Side-chain changes in a minibinder against a Bacillus iron transport-associated domain

The target was the iron transport-associated domain of a protein from the Bacillus cereus group. Its site combined helix, strand and loop residues and was rich in methionines and aromatic rings. All structures and binding outcomes here were computed, and none was measured in an assay.

Target sequence: GSHMASDPKNLKDGQYDIAFKVLKDKTEEISMMNQYVVSPARLTVKDGKKYIAMTLKNSEWITKFQTEKNGGFADAKVVSEDKAANTRVVEFEANDLFAKLNAKVKVDIDSMNYHHFYDVQIQFDPTKI

Starting binder, 63 residues: MDFKEKRKVFRDTLEIVATLKDDNPEFREFIKENAEKLKSEDSKERVAEILMEQFEKFLKENF

Co-folded model of the target and the binder:
């Protein structure tokens, strides 16, 4: 493997930026969700585990972000919010940066009584860490 | 049905559609293609219903 700091198969503990895109479930098509995330995300590697911190825009409407974990879906941890900017940062584990990560997005717009989950997949680009 | 509630839903729907049009060129084109249907409506309640239907369809097709 590479001895450079950014070898994606042998990342040392630390923090990195990682590009990604959000795809419509089970396709190679860009999901509209891609307009409501900020790329790159922050990747934290600690004790052999990889955590992604991702900024979500339109936080008032996009009220849940869940990722697949242990055969189910779990809410990503909210690690910060900025109500003035209508954003929040969520953190989730991403064990294999070379595989698509299944996720769910909840859209809630209470004034319209609109509530719906959408399936998406996150595709990372670990070759450009 | 409460008249004040209907007016609030209409205004909220228009604000959301306007925000999405500003942020999403694909939605802007989608709404433009349907604009003629809205021009023939003389009821704010019916306009809000059509806009909500278009909003839901757009989201389902693009997420």

From the starting binder's first helix, I16 and T19 lay against target W61. From its third helix, M52, F55 and L59 covered target M112 and Y114, while the terminal F63 sat among target M32, M33, V107 and Y118. Every change below was made in the binder, on the running best.

Trial 1 scored the F63P variant, and the predicted verdict was detrimental. The phenylalanine had filled its hydrophobic site while its backbone hydrogen-bonded to target S31. With proline, the binder could not be placed reliably. A smaller ring and a constrained backbone probably suited this site poorly.

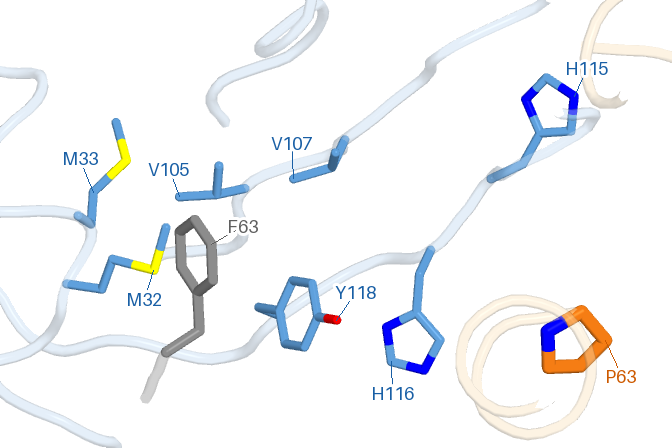
F63P laid onto the earlier pose near target M32, M33, V107 and Y118, with the old side chain gray, the new one orange and target residues blue. Dashes in these pictures mark polar contacts in a single prediction; some don't hold up in repeat predictions, and the text doesn't count them.

Trial 2 set N24M against the running best, and the two were predicted to bind about equally. This loop position traded a hydrogen bond to target Q35 for packing on target M32 and Y36. The polar and nonpolar contacts seemed of similar worth, and N24 stayed.

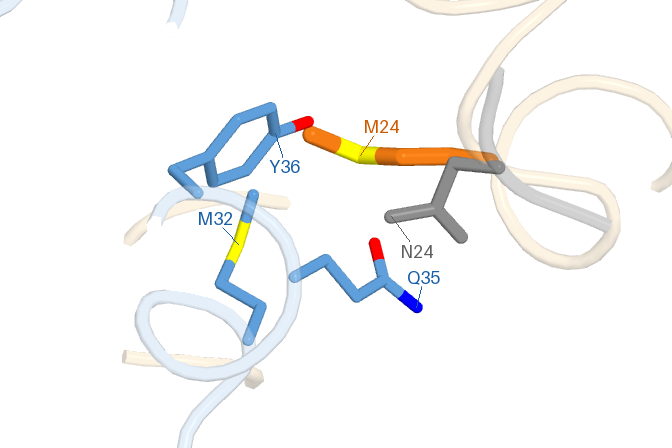
N24M beside target M32, Q35 and Y36.

In trial 3, E56M+F63Y weakened the predicted interaction. E56, in the third helix, had rested on target Y114, and F63 had occupied the terminal site. The model gave no dependable pose, so the loss could not be traced to either change.

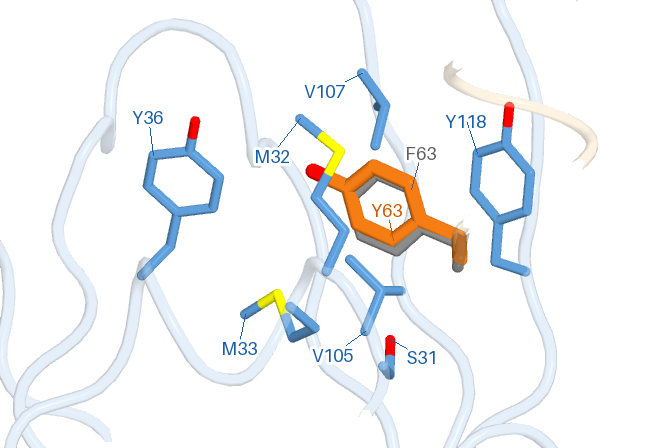
F63Y among target S31, M32, M33, Y36, V107 and Y118.

Trial 4, M52R, gave a gain in predicted affinity. Methionine had packed on target M112 and Y114. Arginine kept the M112 packing and hydrogen-bonded to that residue's backbone, while binder F63 picked up target Y36. A long aliphatic stem ending in a hydrogen-bond donor plausibly served both the greasy side chain and the polar backbone. This became the running best.

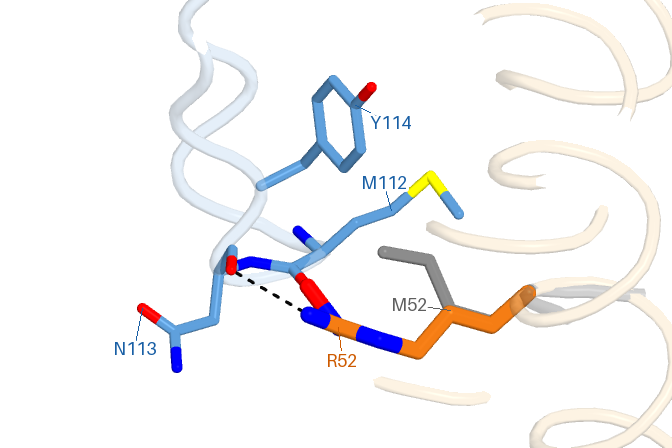
M52R beside target M112, N113 and Y114.

In trial 5, I16L+R52N was predicted to weaken binding greatly. Leucine touched the same target residues as isoleucine: W61, I109 and M112. Asparagine still packed on target M112 but lost the backbone hydrogen bond, perhaps for lack of reach. Binder L20 also moved from target M32 to W61, and neither change could be blamed alone.

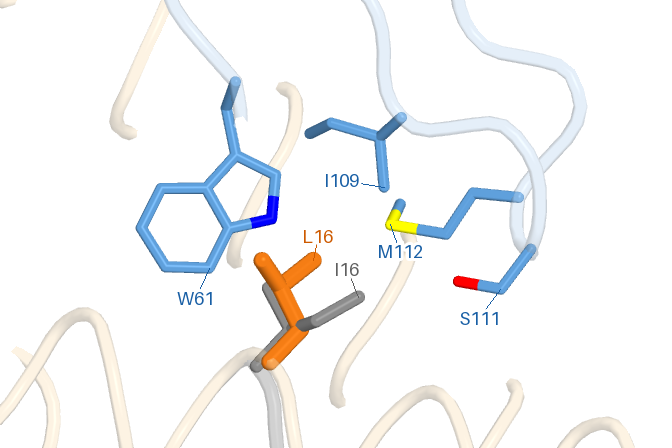
I16L against target W61, I109, S111 and M112.

The L20D+E61Q+F63W variant of trial 6 was expected to bind far more weakly than the running best, and had no trustworthy pose. L20 had packed on target M32, and the backbone of E61 had bonded to target K24. A charge against methionine or an oversized terminal ring could each have been costly.

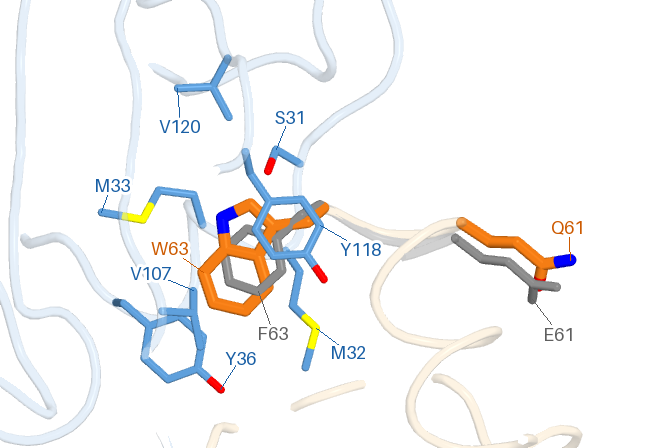
F63W and E61Q, with target S31, M32, M33, Y36 and Y118.

Trial 7 scored D12L+E56F+L59I, which was strongly detrimental in the prediction. D12 had touched target S111, E56 target Y114, and L59 target M32 and Y114. No reliable pose emerged to explain the loss, but a more hydrophobic face evidently did not guarantee a better fit.

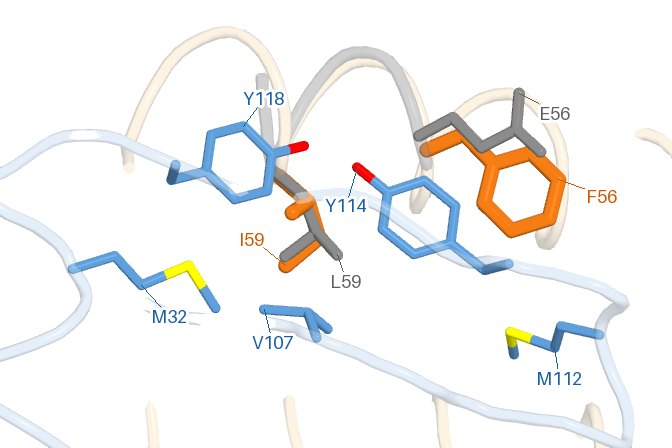
L59I and E56F near target M32, M112, Y114 and Y118.

Trial 8 compared F63Y alone with the running best, and predicted binding was about the same. Tyrosine kept the backbone bond to target S31 and all the packing except that on target Y36. The site apparently tolerated a hydroxyl, which pointed toward E56M in trial 3, although that binder had lacked R52. F63 was retained.

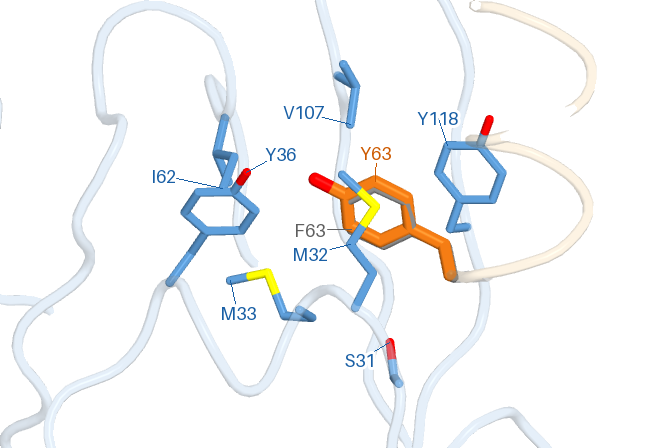
F63Y with target S31, M32, M33, Y36, V107 and Y118.

In trial 9, R52E+E56N+N62R strengthened the predicted interaction. Glutamate 52 packed on target M112 without bonding to its backbone, but asparagine 56 took up that bond while staying on target Y114. Arginine 62 kept the backbone pairing with target M32 and gave up the packing. Binder K60 gained a backbone bond to target Y114 and contact with H116, while binder T13 reached target M112 and binder D12 left target S111. All three changes were carried forward, with the credit undivided.

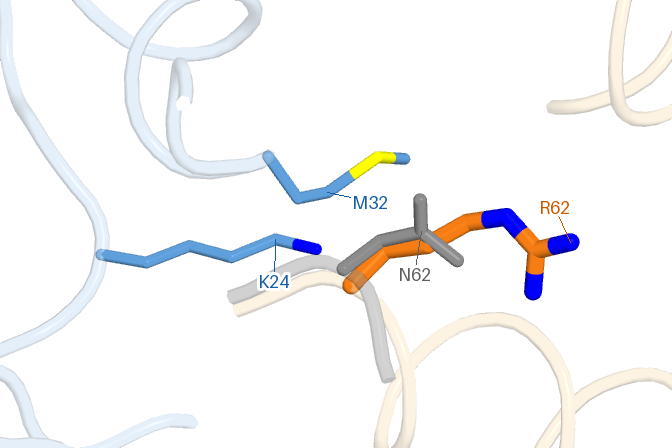
N62R near target K24 and M32.

Trial 10, T19D+A48R, brought a large loss in predicted affinity. In the first helix, T19 had grazed target W61, whereas aspartate grazed target N58. In the third, arginine 48 bonded to the backbone of target S111, which alanine had not reached. However, binder N56 and N24 lost their hydrogen bonds and binder F55 left target W61, so the new bond may have come at the expense of established contacts.

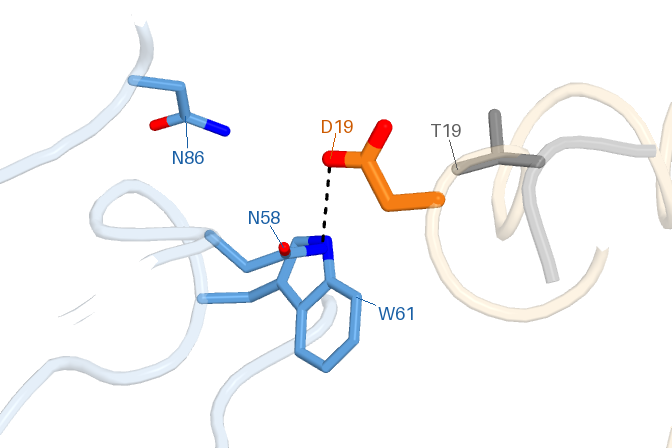
T19D near target N58, W61 and N86.

In trial 11, T19D+E52R improved predicted binding. Aspartate 19 made no lasting contact. The restored arginine packed on target M112 and now bonded to the backbone of target S111, so binder R52 and N56 each had a separate backbone partner. Binder L20 also gained target Q35. Arginine was the likelier contributor, though it was not isolated here. The pair became the running best.

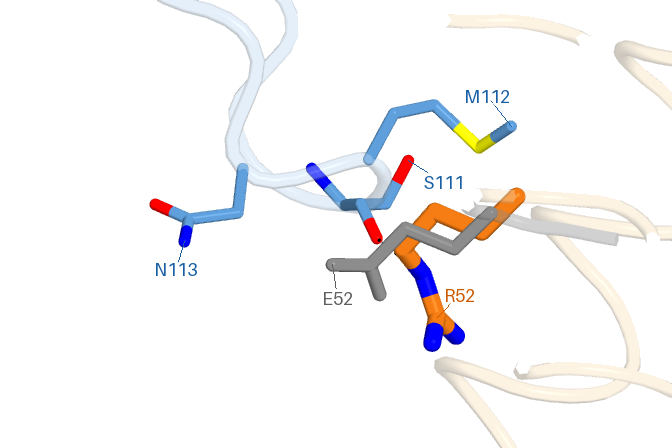
E52R beside target S111, M112 and N113.

The L51I variant of trial 12 was expected to bind more weakly than the running best. Neither side chain made steady contact with the target, so the interface offered no explanation. A beta-branched residue may have suited the third helix or the binder's core less well.

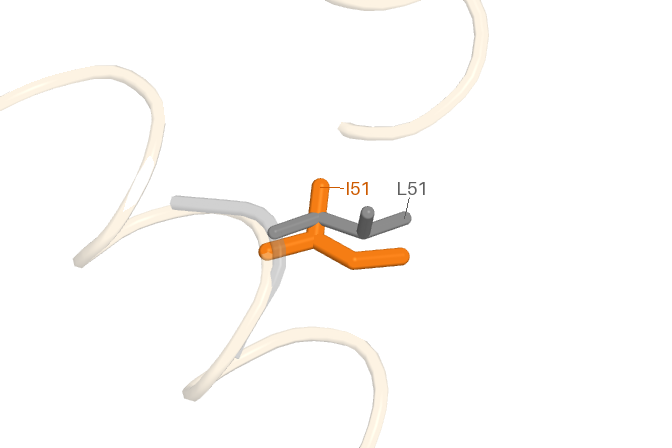
L51I, with no target residue close enough to draw.

Trial 13 scored V9L+N56E, and the predicted verdict was strongly detrimental. V9, in the first helix, had brushed target S111, and leucine made no steady contact. Glutamate 56 stayed on target Y114 but, lacking an amide donor, lost the bond to the M112 backbone. Binder R52 picked up that partner, while binder K60 lost its bond to target Y114 and binder L20 left target Q35.

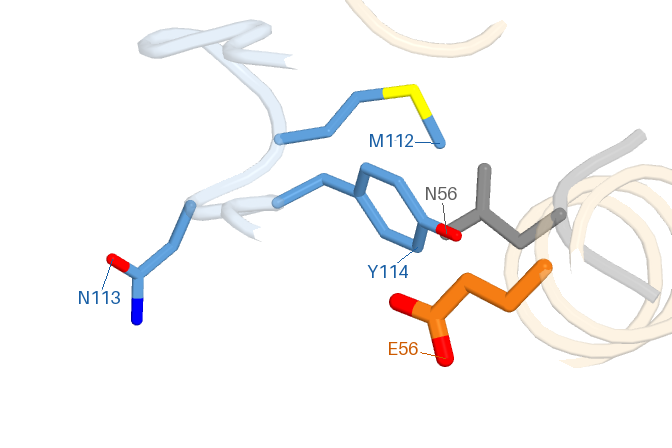
N56E beside target M112, N113 and Y114.

Trial 14 set E15K+R46K+A48R against the running best, and the variant was predicted to bind far more weakly. Positions 15 and 46 stayed clear of the target. Arginine 48 again bonded to the backbone of target S111, and binder L20 lost target Q35. Both variants carrying A48R had fared badly, which cast suspicion on it without isolating it.

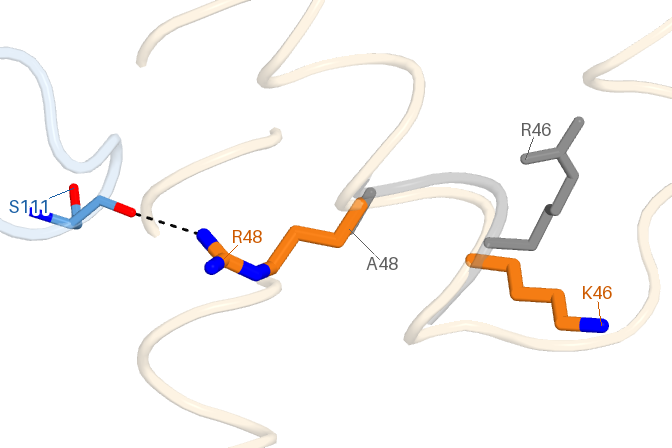
A48R and R46K, with target S111.

In trial 15, L20Y+N24S+N56D greatly weakened the predicted interaction. Tyrosine 20 kept target Q35 but lost M32, and the shorter serine 24 no longer bonded to Q35. Aspartate 56 bonded to target Y114 instead of the M112 backbone. The whole pose shifted, and binder R52 lost its bond to target S111, so no single cause stood out.

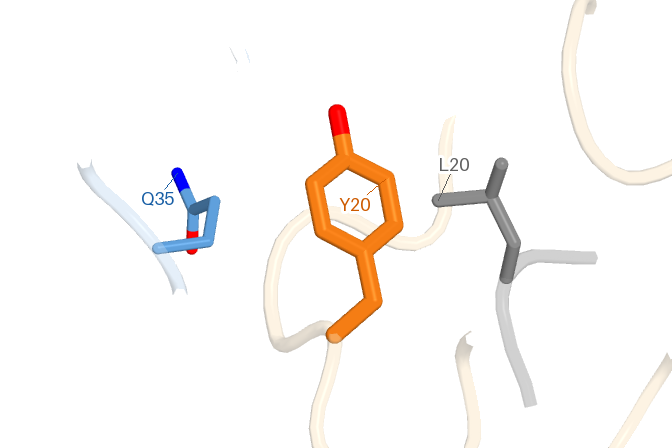
L20Y near target Q35, with the old binder laid onto the new pose.

Trial 16, I16V+R52K+L59F, gave a loss in predicted affinity. Valine 16 added target I109 and phenylalanine 59 added target Y36 to their packing. Lysine stayed on target M112 but made no bond to S111, which binder T13 took up instead. Binder L20 lost both target M32 and Q35, possibly outweighing the new contacts.

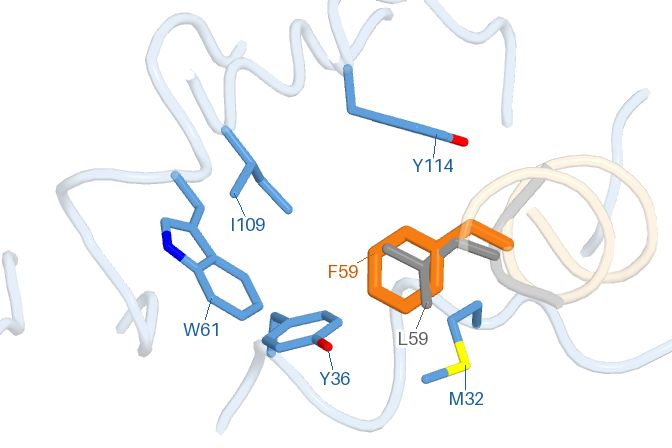
L59F among target M32, Y36, W61, I109 and Y114.

In trial 17, V9L had essentially no effect on predicted binding and was not kept. Leucine packed on target S111, which valine had only brushed, apparently to little benefit. Since the running best was the same as in trial 13, this implicated N56E in that large loss.

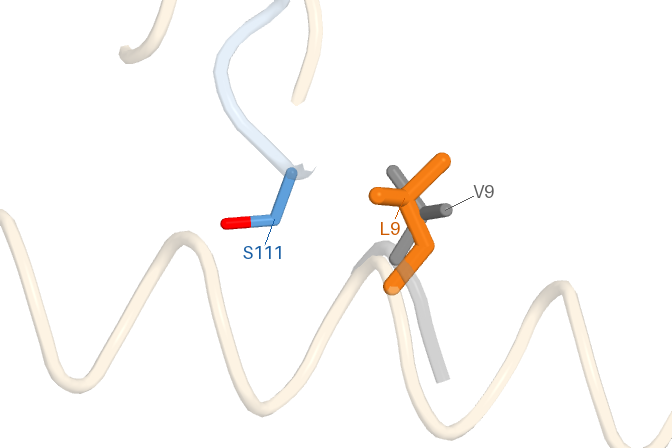
V9L beside target S111.

The R62Y variant of trial 18 was expected to bind far more weakly than the running best. Tyrosine kept the backbone pairing with target M32 and added packing on it, while binder L20 lost target Q35. These contacts did not readily explain so large a drop.

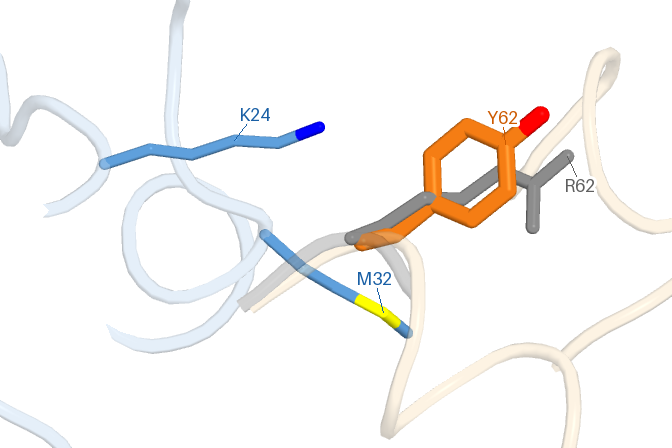
R62Y near target K24 and M32.

Trial 19 scored R52Y+E61Y+F63M, which was strongly detrimental in the prediction. Tyrosine 52 packed on target M112 and Y114 and bonded to the backbone of N113 instead of S111. Position 61 kept its backbone bond to target K24. Methionine 63 reached target V105 but lost Y36 and V107, perhaps filling the site less well than a ring. Binder L20 and F55 also lost contacts, and the causes could not be separated.

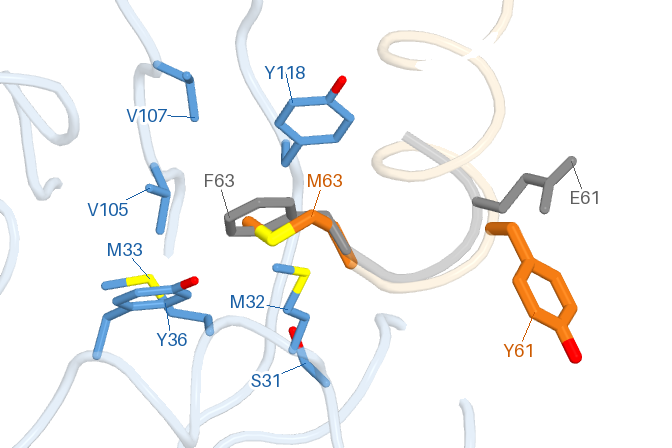
F63M and E61Y, with target S31, M32, M33, V105 and Y118.

The best design overall came from trial 11 and differed from the start by T19D+M52R+E56N+N62R. It had a confidently modelled interface and was predicted to bind far better than the starting binder.

Final binder: MDFKEKRKVFRDTLEIVADLKDDNPEFREFIKENAEKLKSEDSKERVAEILREQFNKFLKERF

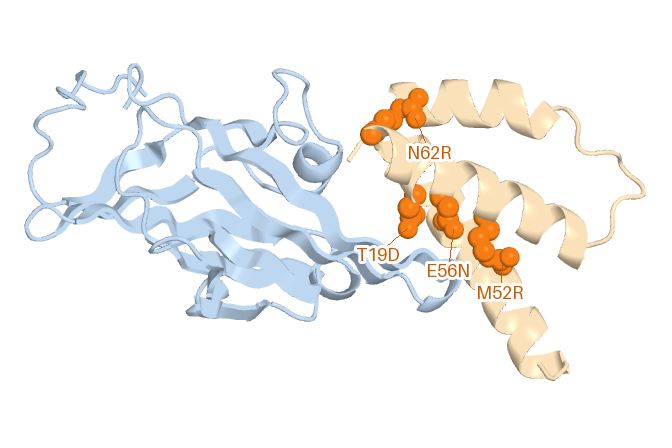
The final complex, with the target pale blue, the binder pale orange and the side chains that differ from the start as orange spheres.

Taken together, the predictions favored a hydrophobic face bordered by hydrogen bonds to the target's backbone. Binder I16 and F55 covered target W61 and M112, binder L20, F58 and L59 gathered on target M32, and phenylalanine or tyrosine suited position 63, against target M33, V107 and Y118. The best-supported polar choices were arginine at binder 52, long enough to pack on target M112 and donate to the nearby backbone, and asparagine at binder 56, offering an amide to the M112 backbone. Binder residues 60 to 63 supplied further bonds through their own backbone, while positions 9 and 24 tolerated the hydrophobic replacements tried.

The predictions disfavored proline at binder 63, tyrosine at 62, isoleucine at 51 and glutamate in place of N56, and less certainly arginine at 48. Losing the packing of binder L20 often accompanied weaker predicted binding, and an added contact was no assurance of a gain.